Tuning a nanobody against a Moritella methyltransferase

The surface covered by this nanobody lay mostly along the N-terminal helix of a putative methylated DNA-protein cysteine methyltransferase from Moritella. That helix presented hydrophobic and aromatic side chains among polar ones, and a second helix and nearby loops completed the site. All structures and binding outcomes described here were computed by a prediction model, and none was measured in an experiment.

Target sequence: MNNFDLQVFALVYQVPEGKVATYGDIAKLAGMPSHARQVGKVLSRLPADSKLPWYRIVNSQGKISLQGSRGDYQRQQLAAEGIPLSVHCTISLKTYRM

Starting nanobody sequence: EVQLVESGGGLVQAGGSLRLFCAASGFTTRGSFTAWLRQAPGKRREWVAYIIPGDIDEYADSVRDRFTISRDNAKNTVSLQMNSLKPEDTAIYFCAAVIVYRNPGTGKITKEVHWGQGTQVTVSS

Structure prediction before any mutation:
């Protein structure tokens, strides 16, 4: 688990501005492809204003599943990077997935 | 060949300070994700602090405001200044680096994780 956390942080850091990755993408790159939920748990322990771009990580449907102020922050940051949400509140993974 | 070598561990009284050093060879720390982790007896290894390009750093809550991570580019060294030490900080401290490779032709990402051997820090009451 501790090695997993470090790899999650390092891999999330590599997601470029203007792009997204899914929780499953990060889990696969970390060598644990079945651990998408665990990626979410690891990232949830970061402060909302963390310097790691956790907000670039979305679910497999291109949606922001986070509730409350943390989800609001994620939407704000992605919008600031020029990544639009559709009318159904989804991000085009075809266009924006790294 | 990538190597990380920790130093600076030792015995210190509670309230004291220590500075750990991680000397890197075979890659530059300037462009990489470098971290300190620790493992107390009978516990899992836990993340302590990391530093990334641009001298951006973050800390685990348990050490925030007491520990400072920094990089010396001339010596290719990452250090951890530990102040206001407590007995619960007693652990083997490890330096680690995650080197991420991106294939410029395909965009495929791979990574390597490298560890030092650790340095013991013991804080007595």
């Amino acid at each position: 688990m501790n090695n997993f956390d470090l790899q999650v942080f390092a891999l999330v850091y590599q997601v470029p501005e203007g792009k997204v990755a899914t929780y499953g993408d990060i889990a696969k790159l970390a060598g644990m492809p079945s651990h998408a939920r665990q990626v979410g748990k690891v990232l949830s322990r970061l402060p909302a204003d963390s310097k790691l771009p956790w907000y670039r990580i979305v679910n497999s449907q291109g949606k922001i599943s986070l509730q409350g102020s943390r989800g609001d922050y994620q939407r704000q940051q992605l919008a600031a990077e020029g990544i639009p949400l559709s009318v159904h509140c989804t991000i085009s993974l075809k266009t924006y997935r790294m | 060949e990538v190597q990380l070598v920790e130093s600076g561990g030792g015995l210190v009284q509670a309230g004291g300070s220590l500075r750990l050093f991680c000397a890197a060879s075979g890659f530059t720390t300037r462009g990489s994700f470098t971290a300190w982790l620790r493992q107390a007896p009978g516990k899992r290894r836990e993340w302590v602090a990391y530093i990334i390009p641009g001298d951006i750093d973050e800390y685990a809550d348990s050490v925030r405001d007491r520990f400072t991570i920094s990089r010396d580019n001339a010596k290719n060294t990452v250090s951890l200044q530990m102040n206001s030490l407590k007995p619960e900080d007693t652990a083997i401290y490890f330096c680690a680096a995650v080197i991420v490779y991106r294939n410029p032709g395909t965009g495929k990402i791979t990574k390597e994780v490298h560890w030092g051997q650790g340095t013991q820090v013991t804080v007595s009451s």

Numbering ran sequentially along each chain, without an antibody scheme. The binder met the target with its three variable loops, CDR1 to CDR3, and part of its framework. Every change was made in the binder, and each variant was built on and compared with the best design so far, called the baseline.

1. The first variant was p.Phe33Tyr + p.Glu58Asp. Phe33, in CDR1, had rested on target Leu6, Phe9 and Ala10, while Glu58, in CDR2, had hydrogen-bonded to target Ser50 and the Lys51 backbone. Per the model, the pair probably lowered affinity greatly. No reliable pose emerged, so the effects of the added hydroxyl and the shortened acid remained unexplained.

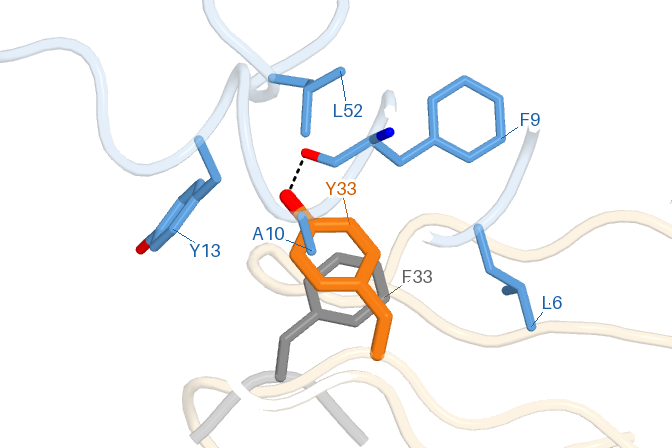
The p.Phe33Tyr site, with the old side chain gray, the new one orange, and target Leu6, Phe9, Ala10, Tyr13 and Leu52 blue. These views use one predicted model apiece and draw its polar contacts as dashes; the text counts only contacts that most of the models share.

2. In p.Phe33Val + p.Asp57Trp, the helix-facing ring was replaced along with a CDR2 aspartate that had only grazed target Lys51. With both applied, predicted binding was reduced. Val33 kept the ring's partners and Trp57 found no lasting ones, while binder Glu58 lost its hydrogen bond to target Ser50, a possible part of the cost.

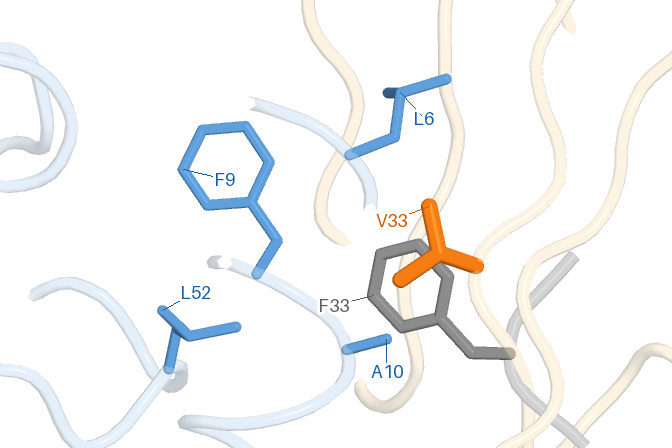
The change p.Phe33Val beside target Leu6, Phe9, Ala10 and Leu52.

3. The change p.Ile56Thr altered a CDR2 residue that had leaned on target Lys51. Introduced into the baseline, it produced essentially no net change in modelled binding and was not kept. Threonine still touched that lysine, suggesting that the contact did not require a large hydrophobic group.

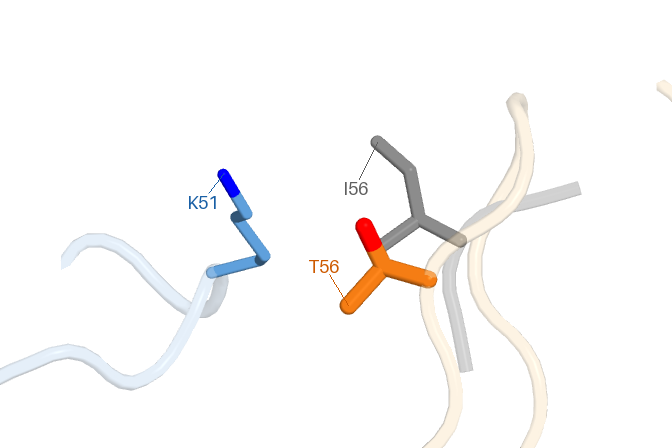
The change p.Ile56Thr next to target Lys51.

4. Next came p.Phe33Ile + p.Ile109Pro. Phe33 had covered the first helix, and Ile109, in CDR3, had touched target Leu29 and Met98. Afterward, the binder was predicted to hold on far more loosely than the baseline. Its placement was uncertain; proline might have distorted CDR3, but its effect was not isolated.

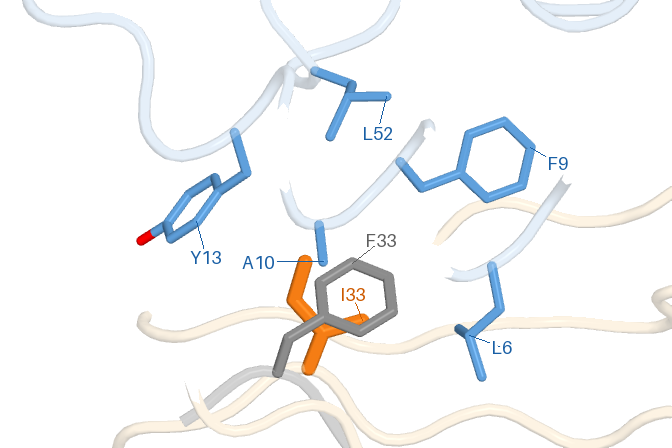
The change p.Phe33Ile with target Leu6, Phe9, Ala10, Tyr13 and Leu52.

5. The variant p.Ser32Ala + p.Val113Tyr changed a CDR1 serine with no stable target contact and a CDR3 valine that had met target Gln7. The model indicated that affinity probably fell. Tyr113 spread across target Asn2, Asn3, Leu6 and Gln7, so its wider reach offered no obvious reason for the decline.

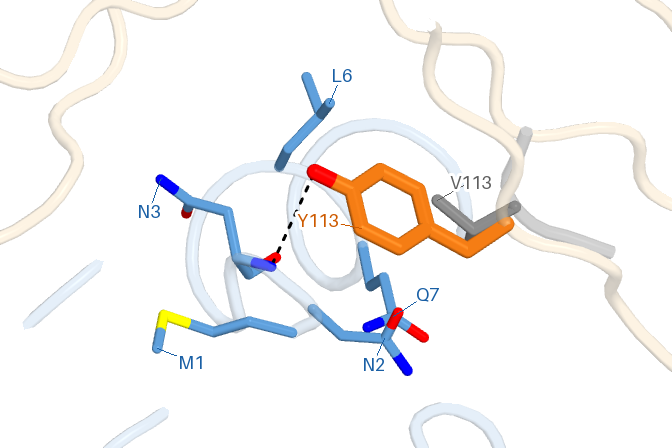
The change p.Val113Tyr among target Met1, Asn2, Asn3, Leu6 and Gln7.

6. In p.Pro53Thr, threonine replaced a CDR2 proline that had lain against target Tyr13. With this applied, predicted binding was roughly maintained, and the baseline stood. Thr53 kept the tyrosine contact, although binder Glu58 lost its bond to the target Lys51 backbone. Proline's rigidity seemed dispensable here.

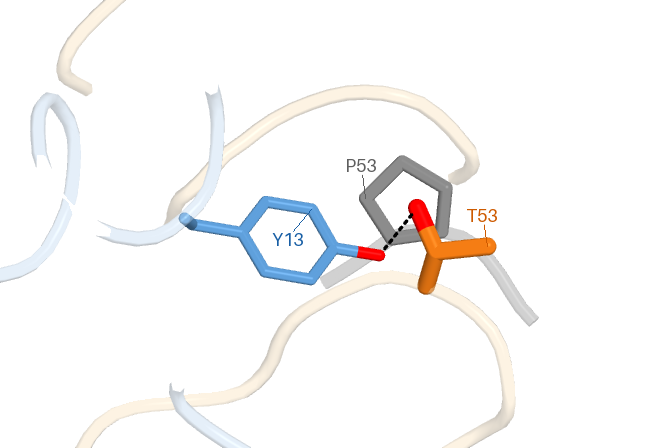
The change p.Pro53Thr beside target Tyr13.

7. The change p.Phe33Trp enlarged the ring that had sat on target Leu6, Phe9 and Ala10. In the baseline, it produced a large loss in computed binding. Trp33 touched target Phe9, Ala10, Tyr13 and Leu52 but left Leu6, and binder Pro53 parted from target Tyr13. The indole was probably too bulky to sit in the same place.

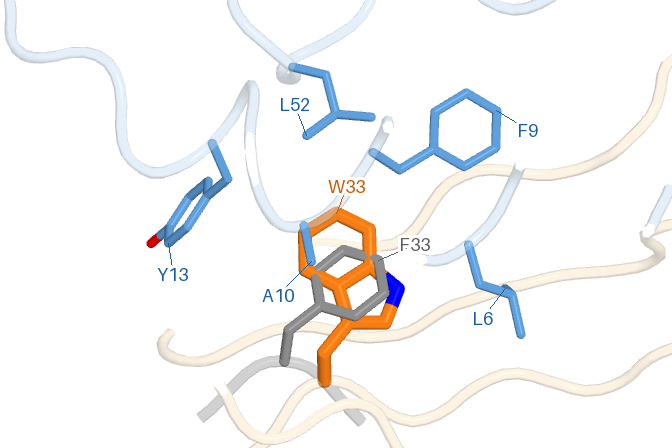
The change p.Phe33Trp amid target Leu6, Phe9, Ala10, Tyr13 and Leu52.

8. The pair p.Phe33Met + p.Ile109Phe replaced the ring on the first helix and the isoleucine against target Leu29 and Met98. After these changes, the binder was expected to grip more loosely than the baseline. Both positions kept their partners and Phe109 added target Gln14, but binder Glu58 lost some contact with target Ser50 and Lys51, perhaps outweighing that addition.

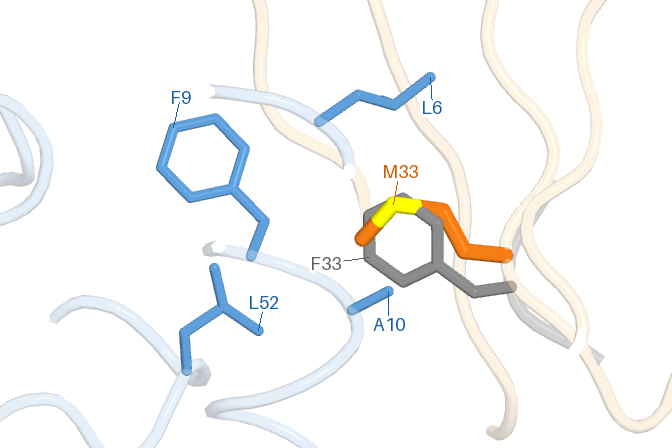
The change p.Phe33Met with target Leu6, Phe9, Ala10 and Leu52.

9. The variant p.Pro53Ile + p.Glu58Ala altered the proline on target Tyr13 and the glutamate bonded to target Ser50 and Lys51. Per the model, it probably lowered affinity. Ile53 still met the tyrosine, whereas Ala58 made no consistent contact. The missing carboxylate was a plausible cause, though it was not tested alone.

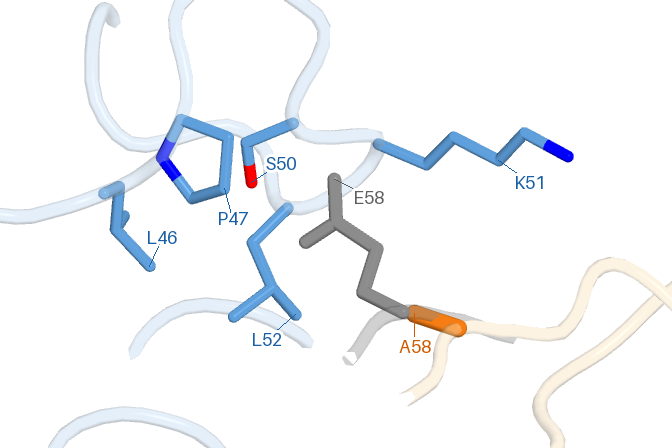
The change p.Glu58Ala near target Leu46, Pro47, Ser50, Lys51 and Leu52.

10. In p.Pro53Met + p.Glu58Trp, the same partners of target Tyr13 and the Ser50 loop changed again. With the pair applied, modelled binding was sharply reduced. There was no trustworthy pose to inspect, but tryptophan could not have accepted hydrogen bonds as glutamate had.

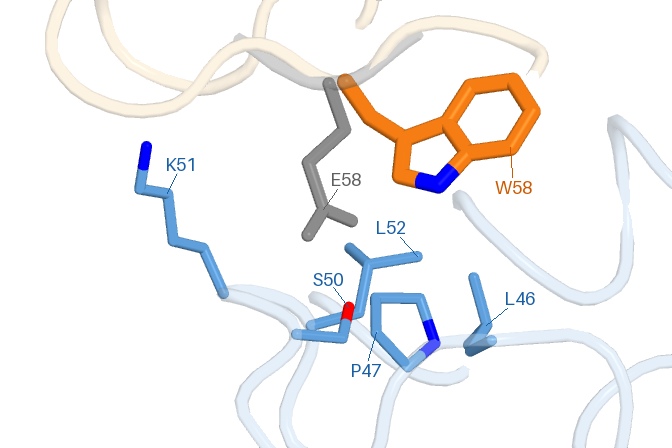
The change p.Glu58Trp, overlaid on the baseline pose, with target Leu46, Pro47, Ser50, Lys51 and Leu52.

11. The change p.Phe33Lys put lysine where the ring had touched target Leu6, Phe9 and Ala10. Introduced alone, it produced a large predicted loss in binding. The binder could not be placed with confidence; burying a charge against this nonpolar patch was presumably costly.

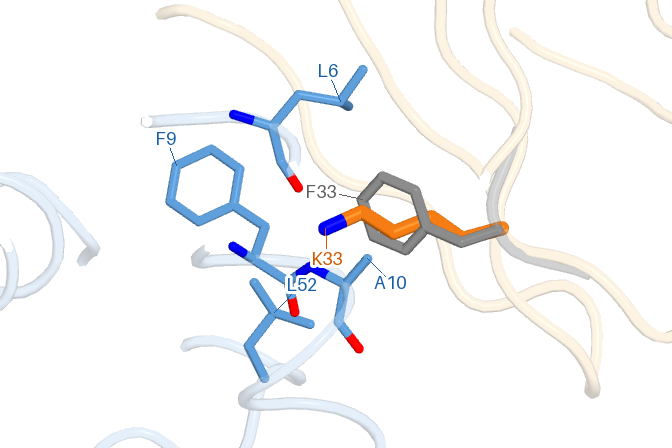
The change p.Phe33Lys, overlaid on the baseline pose, with target Leu6, Phe9, Ala10 and Leu52.

12. Next, p.Phe33Ile alone replaced the ring on that patch. Afterward, the binder was predicted to hold on much more loosely than the baseline. Ile33 reached the same target residues, but binder Glu58 lost contacts with target Ser50 and Lys51. Isoleucine branches beside the backbone, at the beta carbon, and that shape may have fitted poorly despite being hydrophobic.

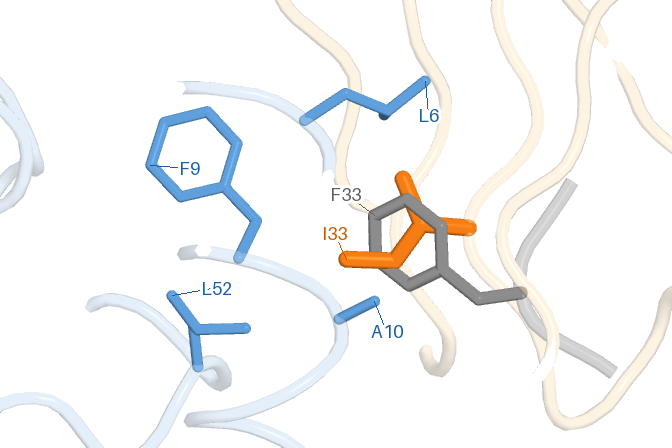
The change p.Phe33Ile beside target Leu6, Phe9, Ala10 and Leu52.

13. The variant p.Ile52Leu + p.Lys111His changed a CDR2 isoleucine on target Tyr13 and a CDR3 lysine that had hydrogen-bonded to target Gln7 and touched Ala30. Per the model, it probably boosted affinity, and it became the baseline. Both positions kept those contacts, while binder Leu52 also reached target Leu52 and His111 bonded to the target Leu29 backbone. The backbone of binder Pro53 gained a hydrogen bond to target Tyr13. Either change, or both, could have improved the fit.

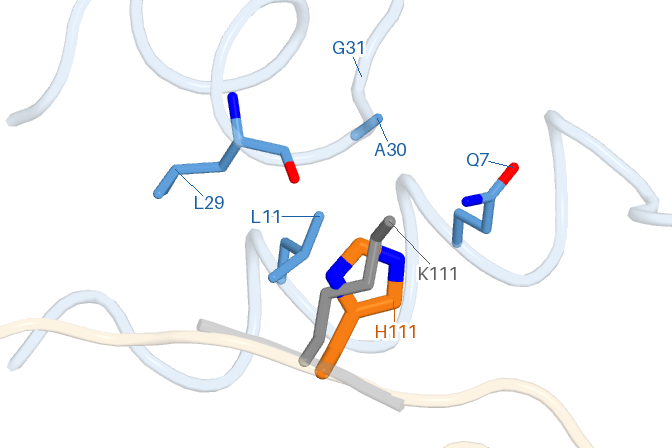
The change p.Lys111His among target Gln7, Leu11, Leu29, Ala30 and Gly31.

14. In p.Leu52Val + p.Pro53Arg, both outgoing residues had touched target Tyr13, and the leucine also target Leu52. With these applied, predicted binding was about maintained, and neither was kept. Val52 touched only the tyrosine, while Arg53 preserved both packing and the backbone hydrogen bond, which may have depended little on the side chain.

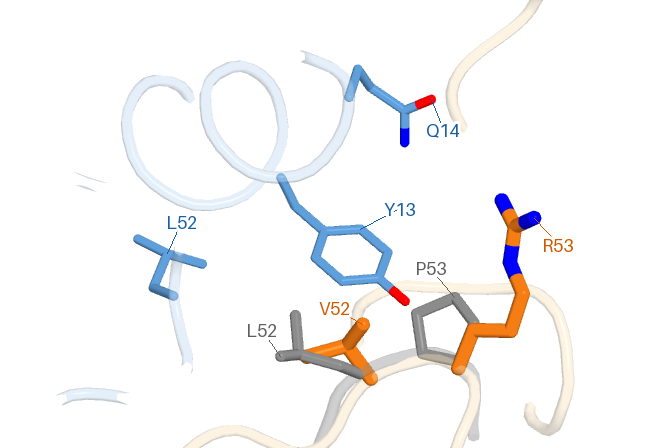
The changes p.Leu52Val + p.Pro53Arg with target Tyr13, Gln14 and Leu52.

15. The pair p.Phe33Asn + p.Ile109Leu replaced the ring on target Leu6, Phe9 and Ala10 and the isoleucine on target Leu29. Introduced into the baseline, it produced a loss in computed binding. Leu109 added target Gln14, but Asn33 retained only Ala10. A small polar amide probably covered the hydrophobic patch poorly, although the two effects were not separated.

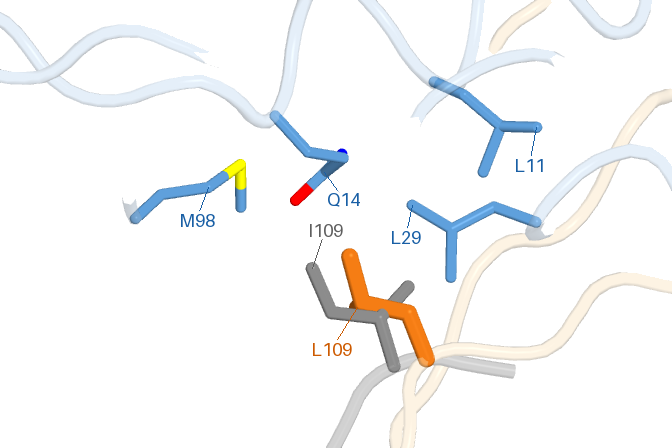
The change p.Ile109Leu near target Leu11, Gln14, Leu29 and Met98.

16. The change p.Phe33Leu put an aliphatic side chain where the ring had met target Leu6, Phe9 and Ala10. After it, the binder was predicted to hold on more tightly, and this variant became the baseline. Leu33 kept those partners, binder Trp47 gained target Asp5, and binder Glu58 shifted its packing from target Ser50 to Leu46 and Pro47. Compact, nonpolar and branched farther out than isoleucine or valine, leucine perhaps let the binder settle better.

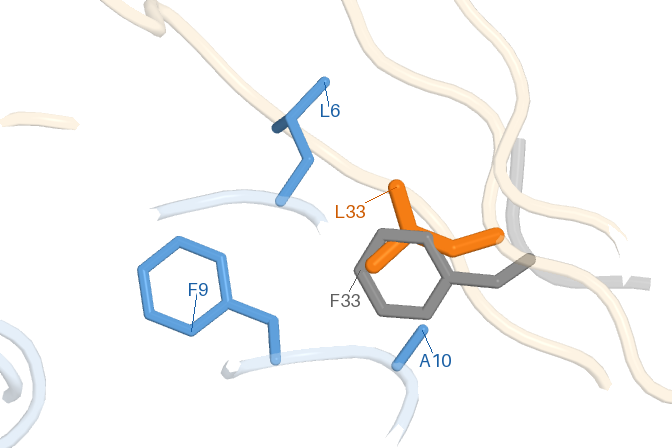
The change p.Phe33Leu with target Leu6, Phe9 and Ala10.

17. The variant p.Leu52Ile + p.Glu58Asp altered the leucine on target Tyr13 and the glutamate that had touched target Leu46 and Pro47 and bonded to Ser50. According to the model, affinity probably dropped. Ile52 kept the tyrosine, but Asp58 merely brushed the loop and made no hydrogen bond. Aspartate, one methylene shorter, may have lacked the reach, though the reversion at 52 could also have mattered.

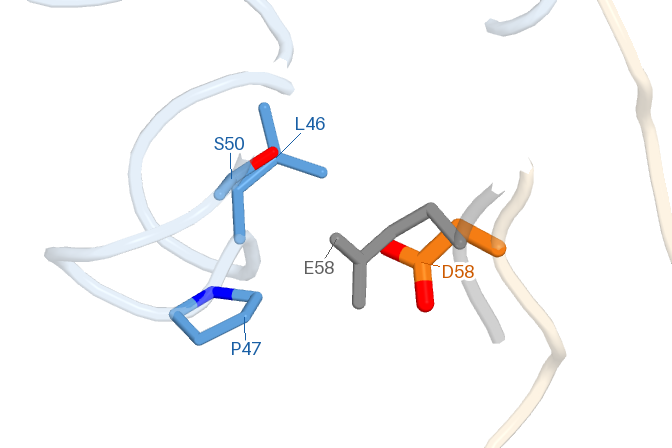
The change p.Glu58Asp beside target Leu46, Pro47 and Ser50.

18. In p.Leu52Ile + p.Val113Tyr, the outgoing residues had rested on target Tyr13 and Gln7, respectively. With both applied, modelled binding was reduced. Ile52 stayed on the tyrosine and Tyr113 touched target Asn2, Asn3 and Gln7, while binder His111 lost its packing against Gln7. Crowding there, or beta branching at 52, might have contributed.

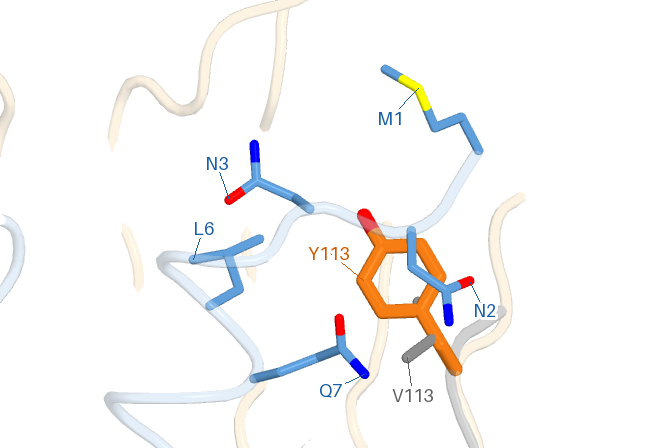
The change p.Val113Tyr with target Met1, Asn2, Asn3, Leu6 and Gln7.

19. The pair p.Ile56Val + p.Val113Tyr replaced residues that had touched target Lys51 and Gln7, respectively. Introduced into the baseline, it produced no clear change in predicted binding and was not kept. Val56 retained the lysine and added target Tyr13, while Tyr113 left Gln7 for target Met1, Asn2, Asn3 and Leu6. Binder Trp115 lost its packing on target Asn3, so gains and losses may have cancelled.

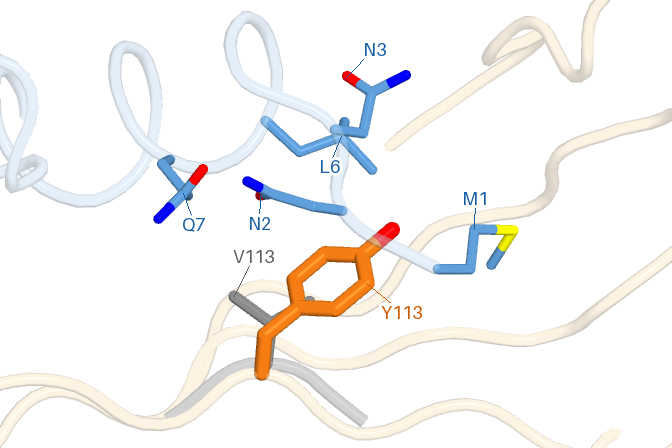
The change p.Val113Tyr near target Met1, Asn2, Asn3, Leu6 and Gln7.

The best design overall was variant 16, carrying p.Phe33Leu + p.Ile52Leu + p.Lys111His. It was predicted to bind far better than the starting nanobody, and its interface was modelled with confidence.

Final sequence: EVQLVESGGGLVQAGGSLRLFCAASGFTTRGSLTAWLRQAPGKRREWVAYILPGDIDEYADSVRDRFTISRDNAKNTVSLQMNSLKPEDTAIYFCAAVIVYRNPGTGKITHEVHWGQGTQVTVSS

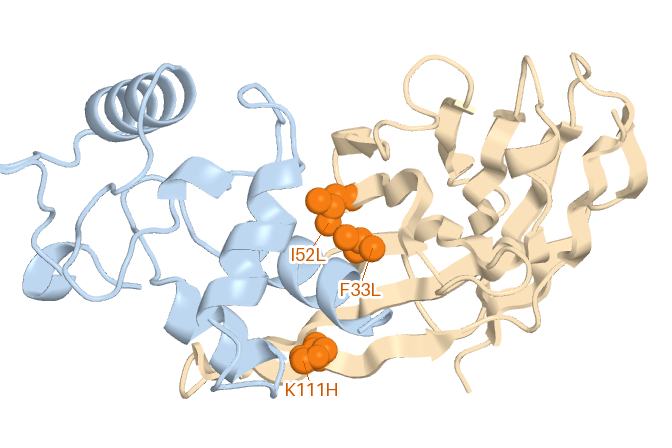
The whole final complex, with the target pale blue, the binder pale orange, and side chains that differ from the start as orange spheres.

At the center of the interface, the predictions favored leucine at binder position 33, against target Leu6, Phe9 and Ala10, with binder Ala35, Leu37, Trp47, Tyr50 and Val98 sharing that patch. Shape appeared to matter alongside hydrophobicity: tryptophan, isoleucine and lysine at 33 were each strongly disfavored alone, and tyrosine, valine, methionine and asparagine appeared only in pairs that fared worse.

Around that center, the predictions favored binder Leu52 on target Tyr13 together with a hydrogen-bonding His111 at target Gln7, and a glutamate at 58 long enough to bond to target Ser50. Binder positions 53 and 56 tolerated some variety. The changes to avoid were charge, excess bulk or beta branching at 33 and, on the evidence of paired changes only, replacing Glu58 or Ile109. Tyrosine at 113 touched more of the target, but no variant carrying it improved predicted binding.